# Side-chain swaps in a nanobody against an anti-sigma factor antagonist

The target is an anti-sigma factor antagonist from Planctomycetota.

Target sequence: MTTDSLYVTREVGDVTVVSFQQSQILDAMTIERMGTTLKALIEGKANGRFVFDFSHVTYMSSSALGMLIGLQRRILQEQAQLKLCGVRDDIMEVFRITKLDTVFDIYKDIRATTEAFRKNL

Starting nanobody, numbered sequentially along the chain: QVQLVESGGGLVQAGGSLRLSCAASGYTFSSYNYGWYRQAPGKERELVAGIISGIDSTYYADSVKGRFTISRDNAKNTVYLQMNSLKPEDTAVYYCAAAPLGRTIFQYWGQGTQVTVSS

A model of the two together, with the target as the first chain:
Amino acid sequence: MTTDSLYVTREVGDVTVVSFQQSQILDAMTIERMGTTLKALIEGKANGRFVFDFSHVTYMSSSALGMLIGLQRRILQEQAQLKLCGVRDDIMEVFRITKLDTVFDIYKDIRATTEAFRKNL
Amino acid sequence: QVQLVESGGGLVQAGGSLRLSCAASGYTFSSYNYGWYRQAPGKERELVAGIISGIDSTYYADSVKGRFTISRDNAKNTVYLQMNSLKPEDTAVYYCAAAPLGRTIFQYWGQGTQVTVSS
């Protein structure tokens, strides 16, 4: 499975936007590859600014949530910044129940994340 | 309004231990993530350790992993840094820092406490 089938990246100013391409993030090997390649991306850009866009994602397994926690820990270790956006309501409810809404900085869409970065929020 | 006061610094021989404390006041303690940073003379401030309070998860700089432990006591509104197996290169001013939940940029900083490790 190639990285392009998992997510695409683009640069918006100094912000790296990661847009997930799979509607369901379920498979353990897929999740491991996502985690490994995204961790390398974060490590490659110390003090980087990242956006993870979930607008195409309709389901995430518990393993996928664990992967996101691991990436947040790496973000903090690299003194980088991560904002999430496009999390649909049913996934947001899972975030709330598991307290991930207190772990991540979550916005409506990409535009809101870039505005927040512009304000140094 | 948010205040962080570090204590517990001092002079210690290499191989020794110290425990730093960070007393937090002026806000709801559980609404923030906490971290310890340090700055040696002539060097940039660097991460030492931190807590993601919402899930009680900790993270460490590679240089201190296995030797330092961050913890907290919610009843005392206090964050700790247990420093074991200290080395001369750990000599620095240590700062406690806080950021609102979800944020990764620390907005509030203490005044710092000096740690000096002699050979």

All structures and binding effects here are computed, so experiments could tell a different story.

## CDR2 and the target's helices

The first step makes S57T and T58L in the binder's CDR2, and the pair is predicted to be harmless, with no real gain. T57 rests against target R73, which serine only grazed. Position 58 keeps its hydrogen bond to R73, made through the backbone and so available to leucine too. Elsewhere, binder L47 gains target L76, while I52 loses target V103 and Y60 its bond to target Q77. The starting design remains the template for the next step.

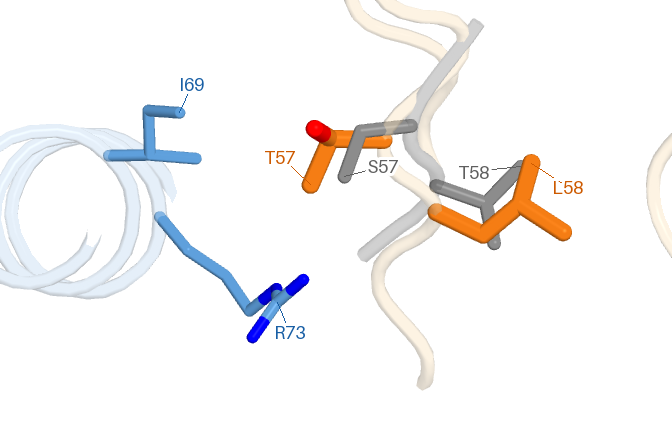
S57T and T58L near target I69 and R73, with old side chains gray, new ones orange and target residues blue. Dashes in these pictures mark polar contacts in a single prediction; the discussion ignores those that don't recur across predictions.

Next come I52V and Y59M, also in CDR2, and predicted binding is much weaker. In the template, I52 touches target L76 and V103, while Y59 lies against target L76 and Q77. The variant has no reliable pose. Shortening one side chain and removing the other's ring may leave L76 poorly covered.

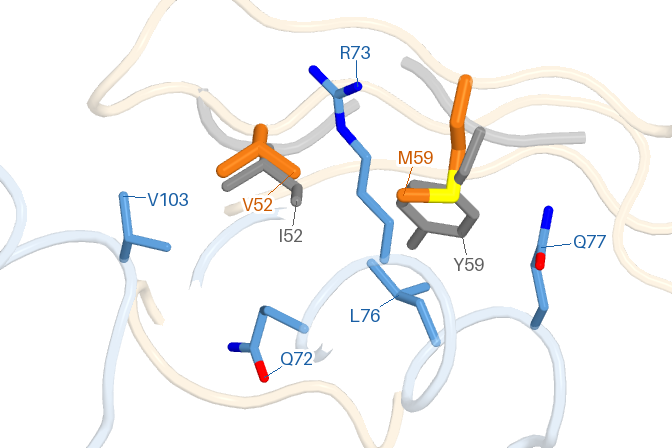
I52V and Y59M beside target R73, L76, Q77 and V103.

## CDR3 and the neighboring CDR2 loop

In CDR3, T104W with I105H is predicted to impair binding. Binder T104 had packed against target L76 and hydrogen-bonded to the backbone of A80, while I105 leaned on target Q81. The model cannot place this variant with confidence, but tryptophan is far bulkier than threonine and lacks its hydroxyl, which may matter here.

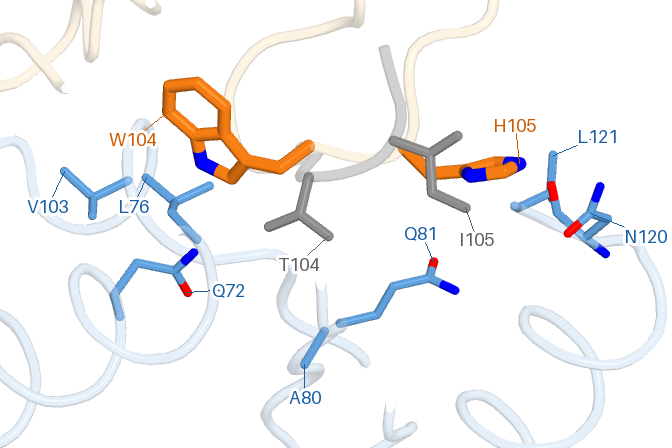
T104W and I105H near target L76, A80 and Q81.

L101T and G102M, earlier in the same loop, are predicted to be very harmful. Both original residues meet target T102, the leucine through packing and the glycine through a hydrogen bond between backbones. With no dependable pose to inspect, neither swap can be singled out.

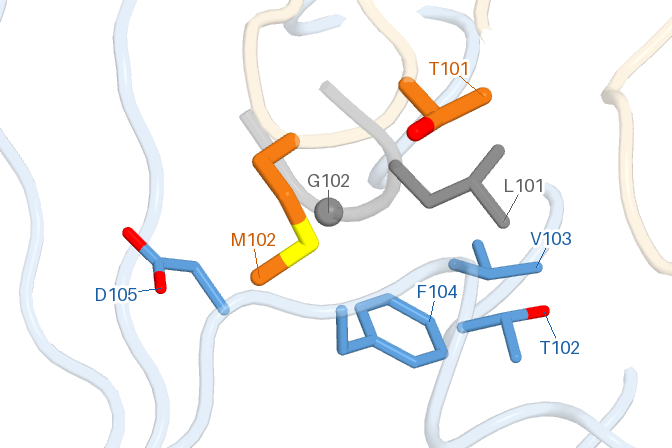
L101T and G102M beside target T102, V103, F104 and D105.

Pairing G54W in CDR2 with G102Y in CDR3 gives a design far inferior by the score. Binder G54 had only brushed target K99 and T102. Large rings replacing two glycines could disturb the loops, though the pose is too uncertain to show this.

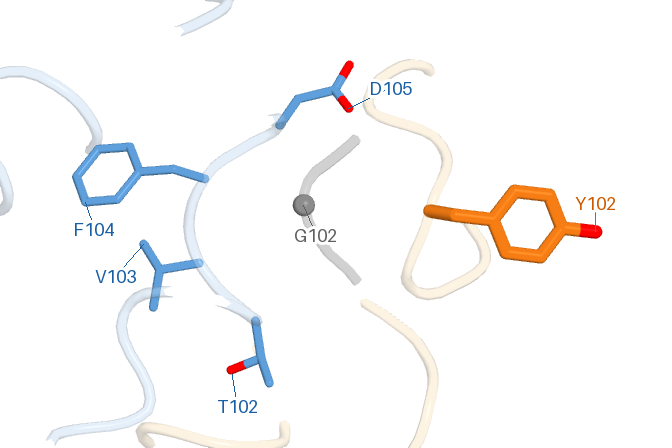
G102Y laid onto the earlier design's pose, near target T102, F104 and D105.

With G54F and Y59E in CDR2, predicted binding is weaker. F54 reaches target T98, K99 and V103, while E59 keeps target L76, gives up Q77 and forms a salt bridge with R73. A few contacts appear elsewhere, but binder T58 and Y60 lose their backbone hydrogen bonds and I52 loses target V103. The new contacts apparently do not repay these losses, so the template stays.

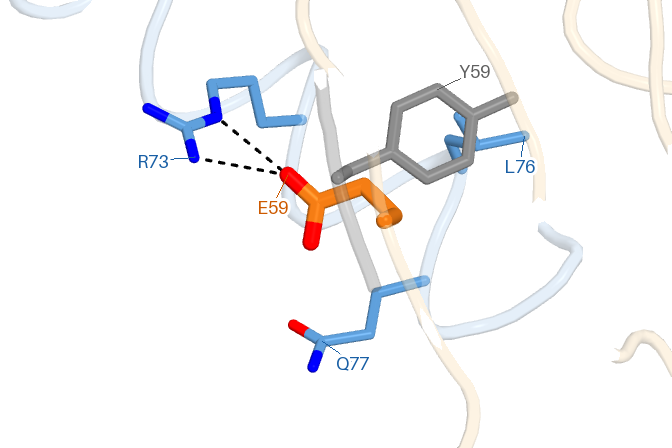
Y59E beside target R73, L76 and Q77.

The next step combines S57T in CDR2 with G102R in CDR3 and is predicted to improve binding greatly. Binder R102 preserves the backbone bond to target T102, adds a hydrogen bond to the backbone of target D101, and packs along target T102, F104 and D105. Arginine suits such a surface, with a long stem for packing and a tip that donates hydrogen bonds.

T57 again meets target R73. Since it brought no gain alongside T58L, arginine is the likelier cause, though it is not tested alone. Both swaps enter the template.

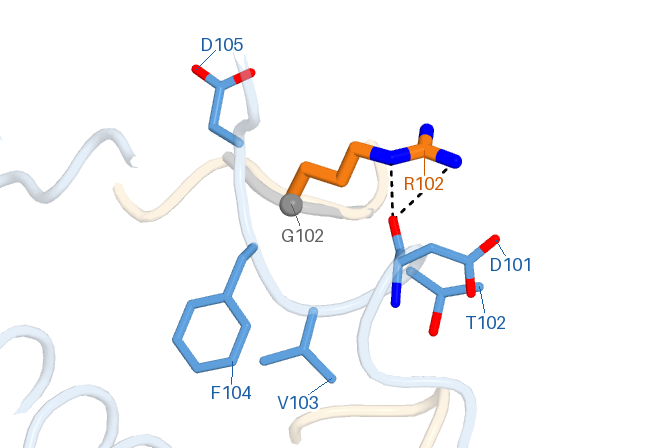
G102R against target D101, T102, F104 and D105.

R102F and R103Y, both in CDR3, are predicted to impair binding severely, and no trustworthy pose emerges. Phenylalanine cannot supply the side-chain hydrogen bond of R102, and tyrosine replaces an arginine that lay against target L121. Removing two positive charges near target D101 and D105 may also hurt.

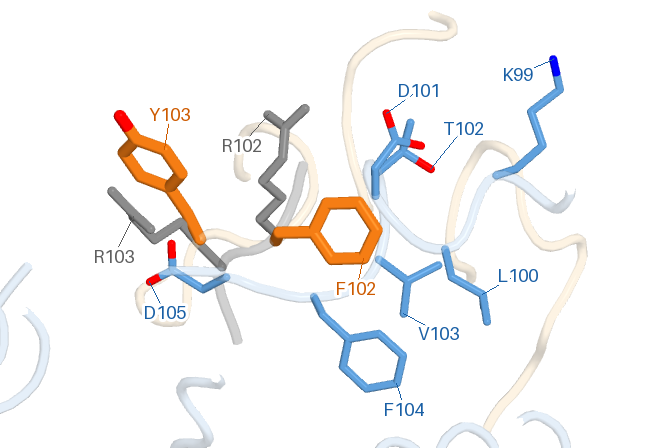
R102F and R103Y laid onto the earlier design's pose, near target D101, T102, F104 and D105.

Predicted binding is also far weaker for I55K in CDR2 with R102L in CDR3. Binder I55 had sat against target I69 and V103, a greasy patch that should be a poor home for lysine's charge. Leucine, meanwhile, lacks arginine's reach and polar tip. Either could be responsible, as the pose is unresolved.

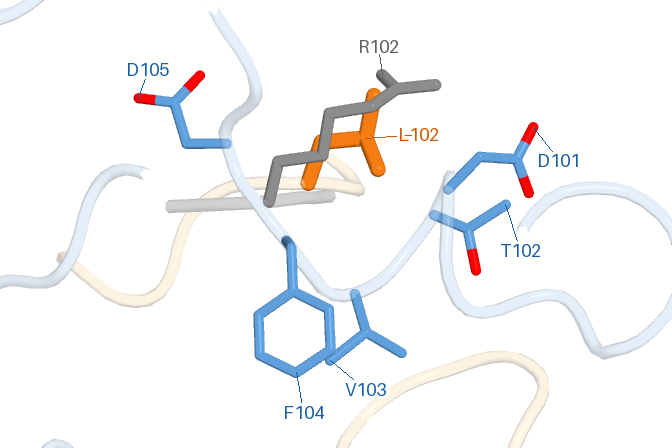
R102L laid onto the earlier design's pose, near target D101, T102 and D105.

Y59R in CDR2 and T104P in CDR3 are predicted to be strongly harmful. In the template both positions cover target L76, and T104 also touches target I75 and bonds to the A80 backbone. The variant finds no convincing pose. Proline removes the hydroxyl and constrains the loop, while arginine may be repelled by target R73.

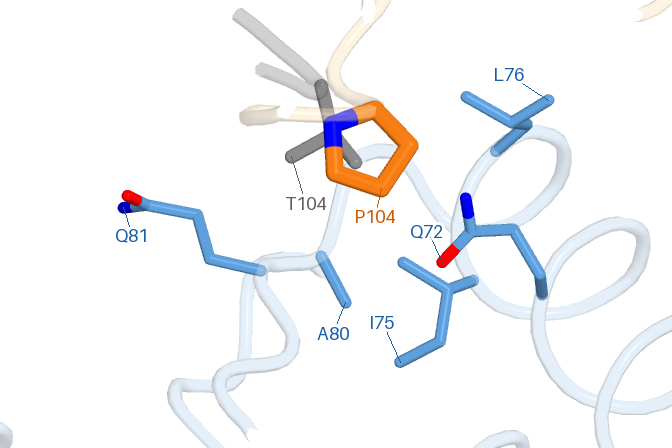
T104P near target I75, L76 and A80.

## Around target R73, T102 and L76

The CDR2 swaps S53T and T57D are predicted to be helpful. Position 53 makes no lasting target contact before or after. At 57, simple packing against target R73 becomes a salt bridge. That charge pairing is the likely source of the gain, although T53 could influence the loop's shape. Both are carried forward.

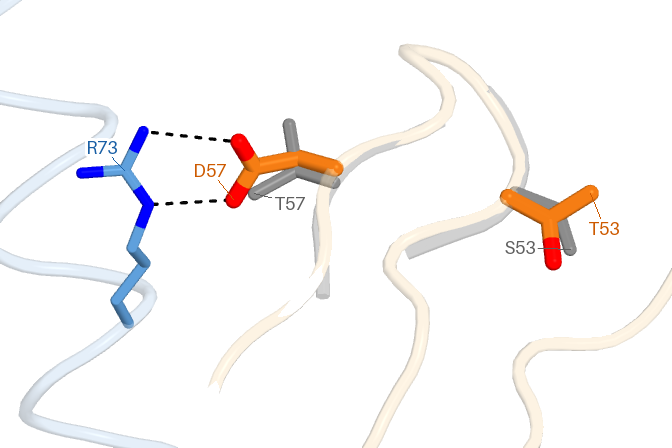
S53T and T57D with target R73.

G54T in CDR2 with R102Y in CDR3 is inferior by the score. T54 gains packing and a hydrogen bond with target T102. Binder Y102 still touches target F104 and D105, but loses the bonds to the backbones of target D101 and T102, along with packing on T102 and V103. This suggests that a large side chain alone cannot do arginine's job.

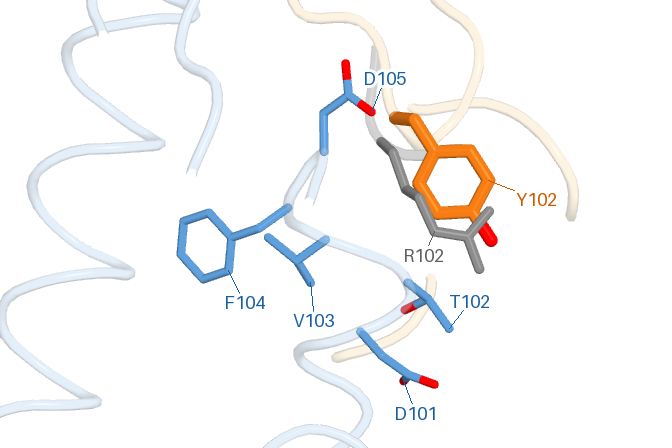
R102Y beside target D101, T102, F104 and D105.

Combining Y59R in CDR2 with R103L in CDR3 is predicted to impair binding badly. Y59 had rested on target R73 and L76, and binder R103 sat close to the like charge of target K83. Relieving that repulsion might seem useful, but Y59R could create another with R73. No reliable pose is available to check this.

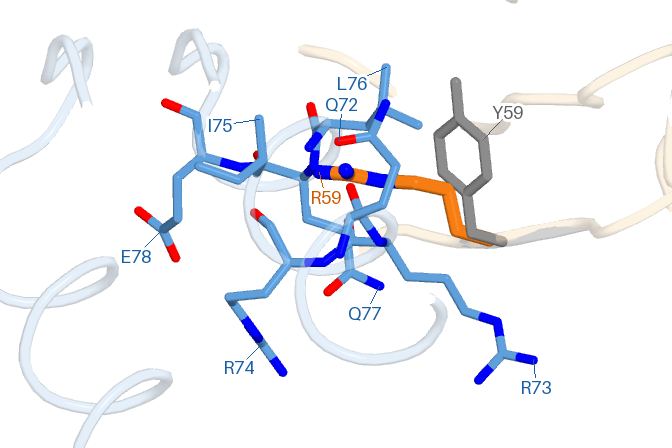
Y59R laid onto the earlier design's pose, near target R73, L76 and Q77.

When G54Y in CDR2 accompanies T104P in CDR3, predicted binding is much weaker and the pose again uncertain. Tyrosine adds bulk where glycine skimmed target K99 and T102, and proline cannot repeat threonine's bond to target A80. Both designs with this proline fare poorly, though each carries a second swap.

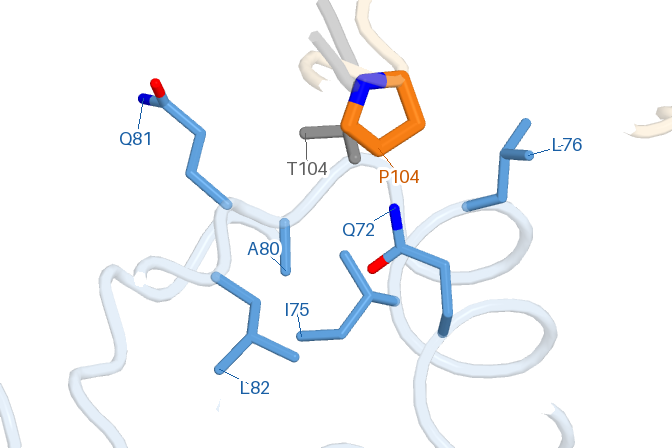
T104P beside target I75, L76, A80 and Q81.

D57H and Y59W, in CDR2, are predicted to be harmful. H57 touches target I69 and hydrogen-bonds to R73, but the salt bridge is gone. W59 retains target R73 and L76 and adds Q77. The extra packing seems a poor trade for the charge pair.

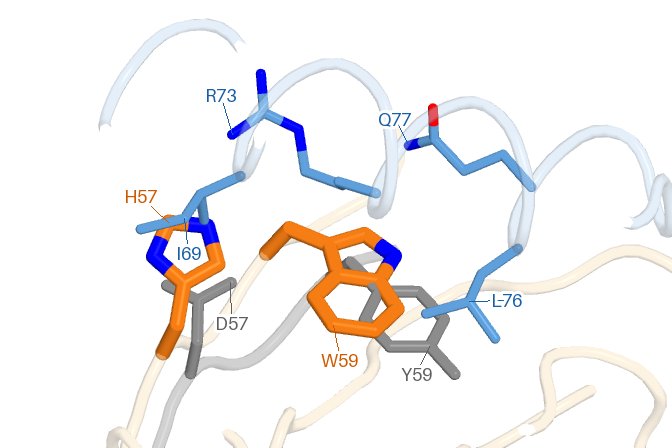
D57H and Y59W near target I69, R73, L76 and Q77.

I52V in CDR2 with T104I in CDR3 is far inferior by the score. V52 keeps target V103 but no longer reaches L76. I104 packs on target I75 and L76 as threonine did, yet has no hydroxyl for the A80 backbone. Binder L47 picks up target L76, while Y59 loses target R73. Even these modest changes in shape appear to remove important contacts, and the template is unchanged.

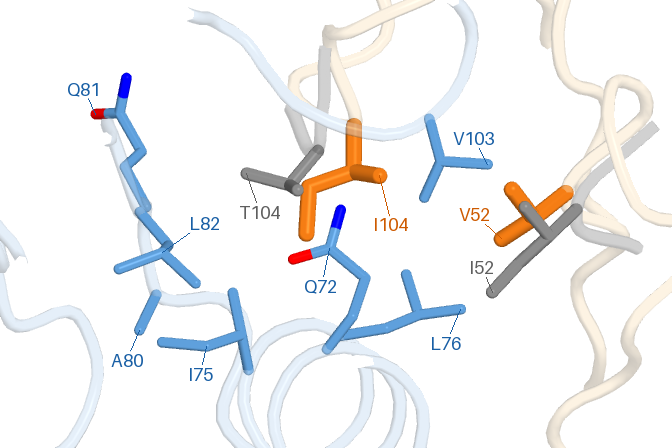
I52V and T104I near target I75, L76, A80 and V103.

With I52L and Y59F in CDR2, predicted binding is stronger. L52 holds on to target L76 and exchanges V103 for Q72. F59 packs on target R73 and L76 just as tyrosine did, suggesting that the hydroxyl is dispensable. Leucine's different branching may fit the helix better, but the contacts do not settle which swap helps. Both are kept.

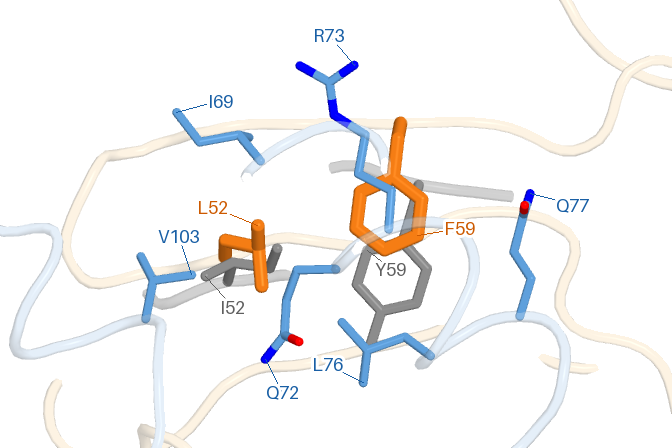
I52L and Y59F against target Q72, R73, L76 and V103.

## The whole interface

The best design carries I52L, S53T, S57D, Y59F and G102R. Its predicted binding is much stronger than that of the starting nanobody, and its pose is modelled with confidence.

Final sequence: QVQLVESGGGLVQAGGSLRLSCAASGYTFSSYNYGWYRQAPGKERELVAGILTGIDDTFYADSVKGRFTISRDNAKNTVYLQMNSLKPEDTAVYYCAAAPLRRTIFQYWGQGTQVTVSS

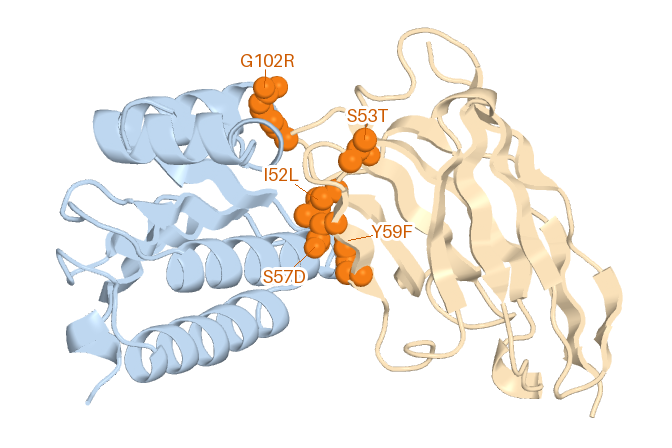
The final complex, with the target pale blue, the binder pale orange and side chains that differ from the start as orange spheres.

The predictions favor a hydrophobic cover over target L76, supplied by binder L52, F59, T104 and F106, with I55 on the neighboring patch around target I69 and V103. Around this core they favor specific polar partners: aspartate at binder 57 for target R73, arginine at 102 for the target's D101 to D105 stretch, and threonine at 104 for the backbone of target A80.

Because swaps come in pairs, the warnings are less certain. The predictions disfavor designs with valine at binder 52, a bigger residue than glycine at 54, lysine at 55, or a charged or flexible side chain in place of the ring at 59. They also disfavor trading D57, R102 or T104 for side chains that still pack but give up the salt bridge or hydrogen bonds.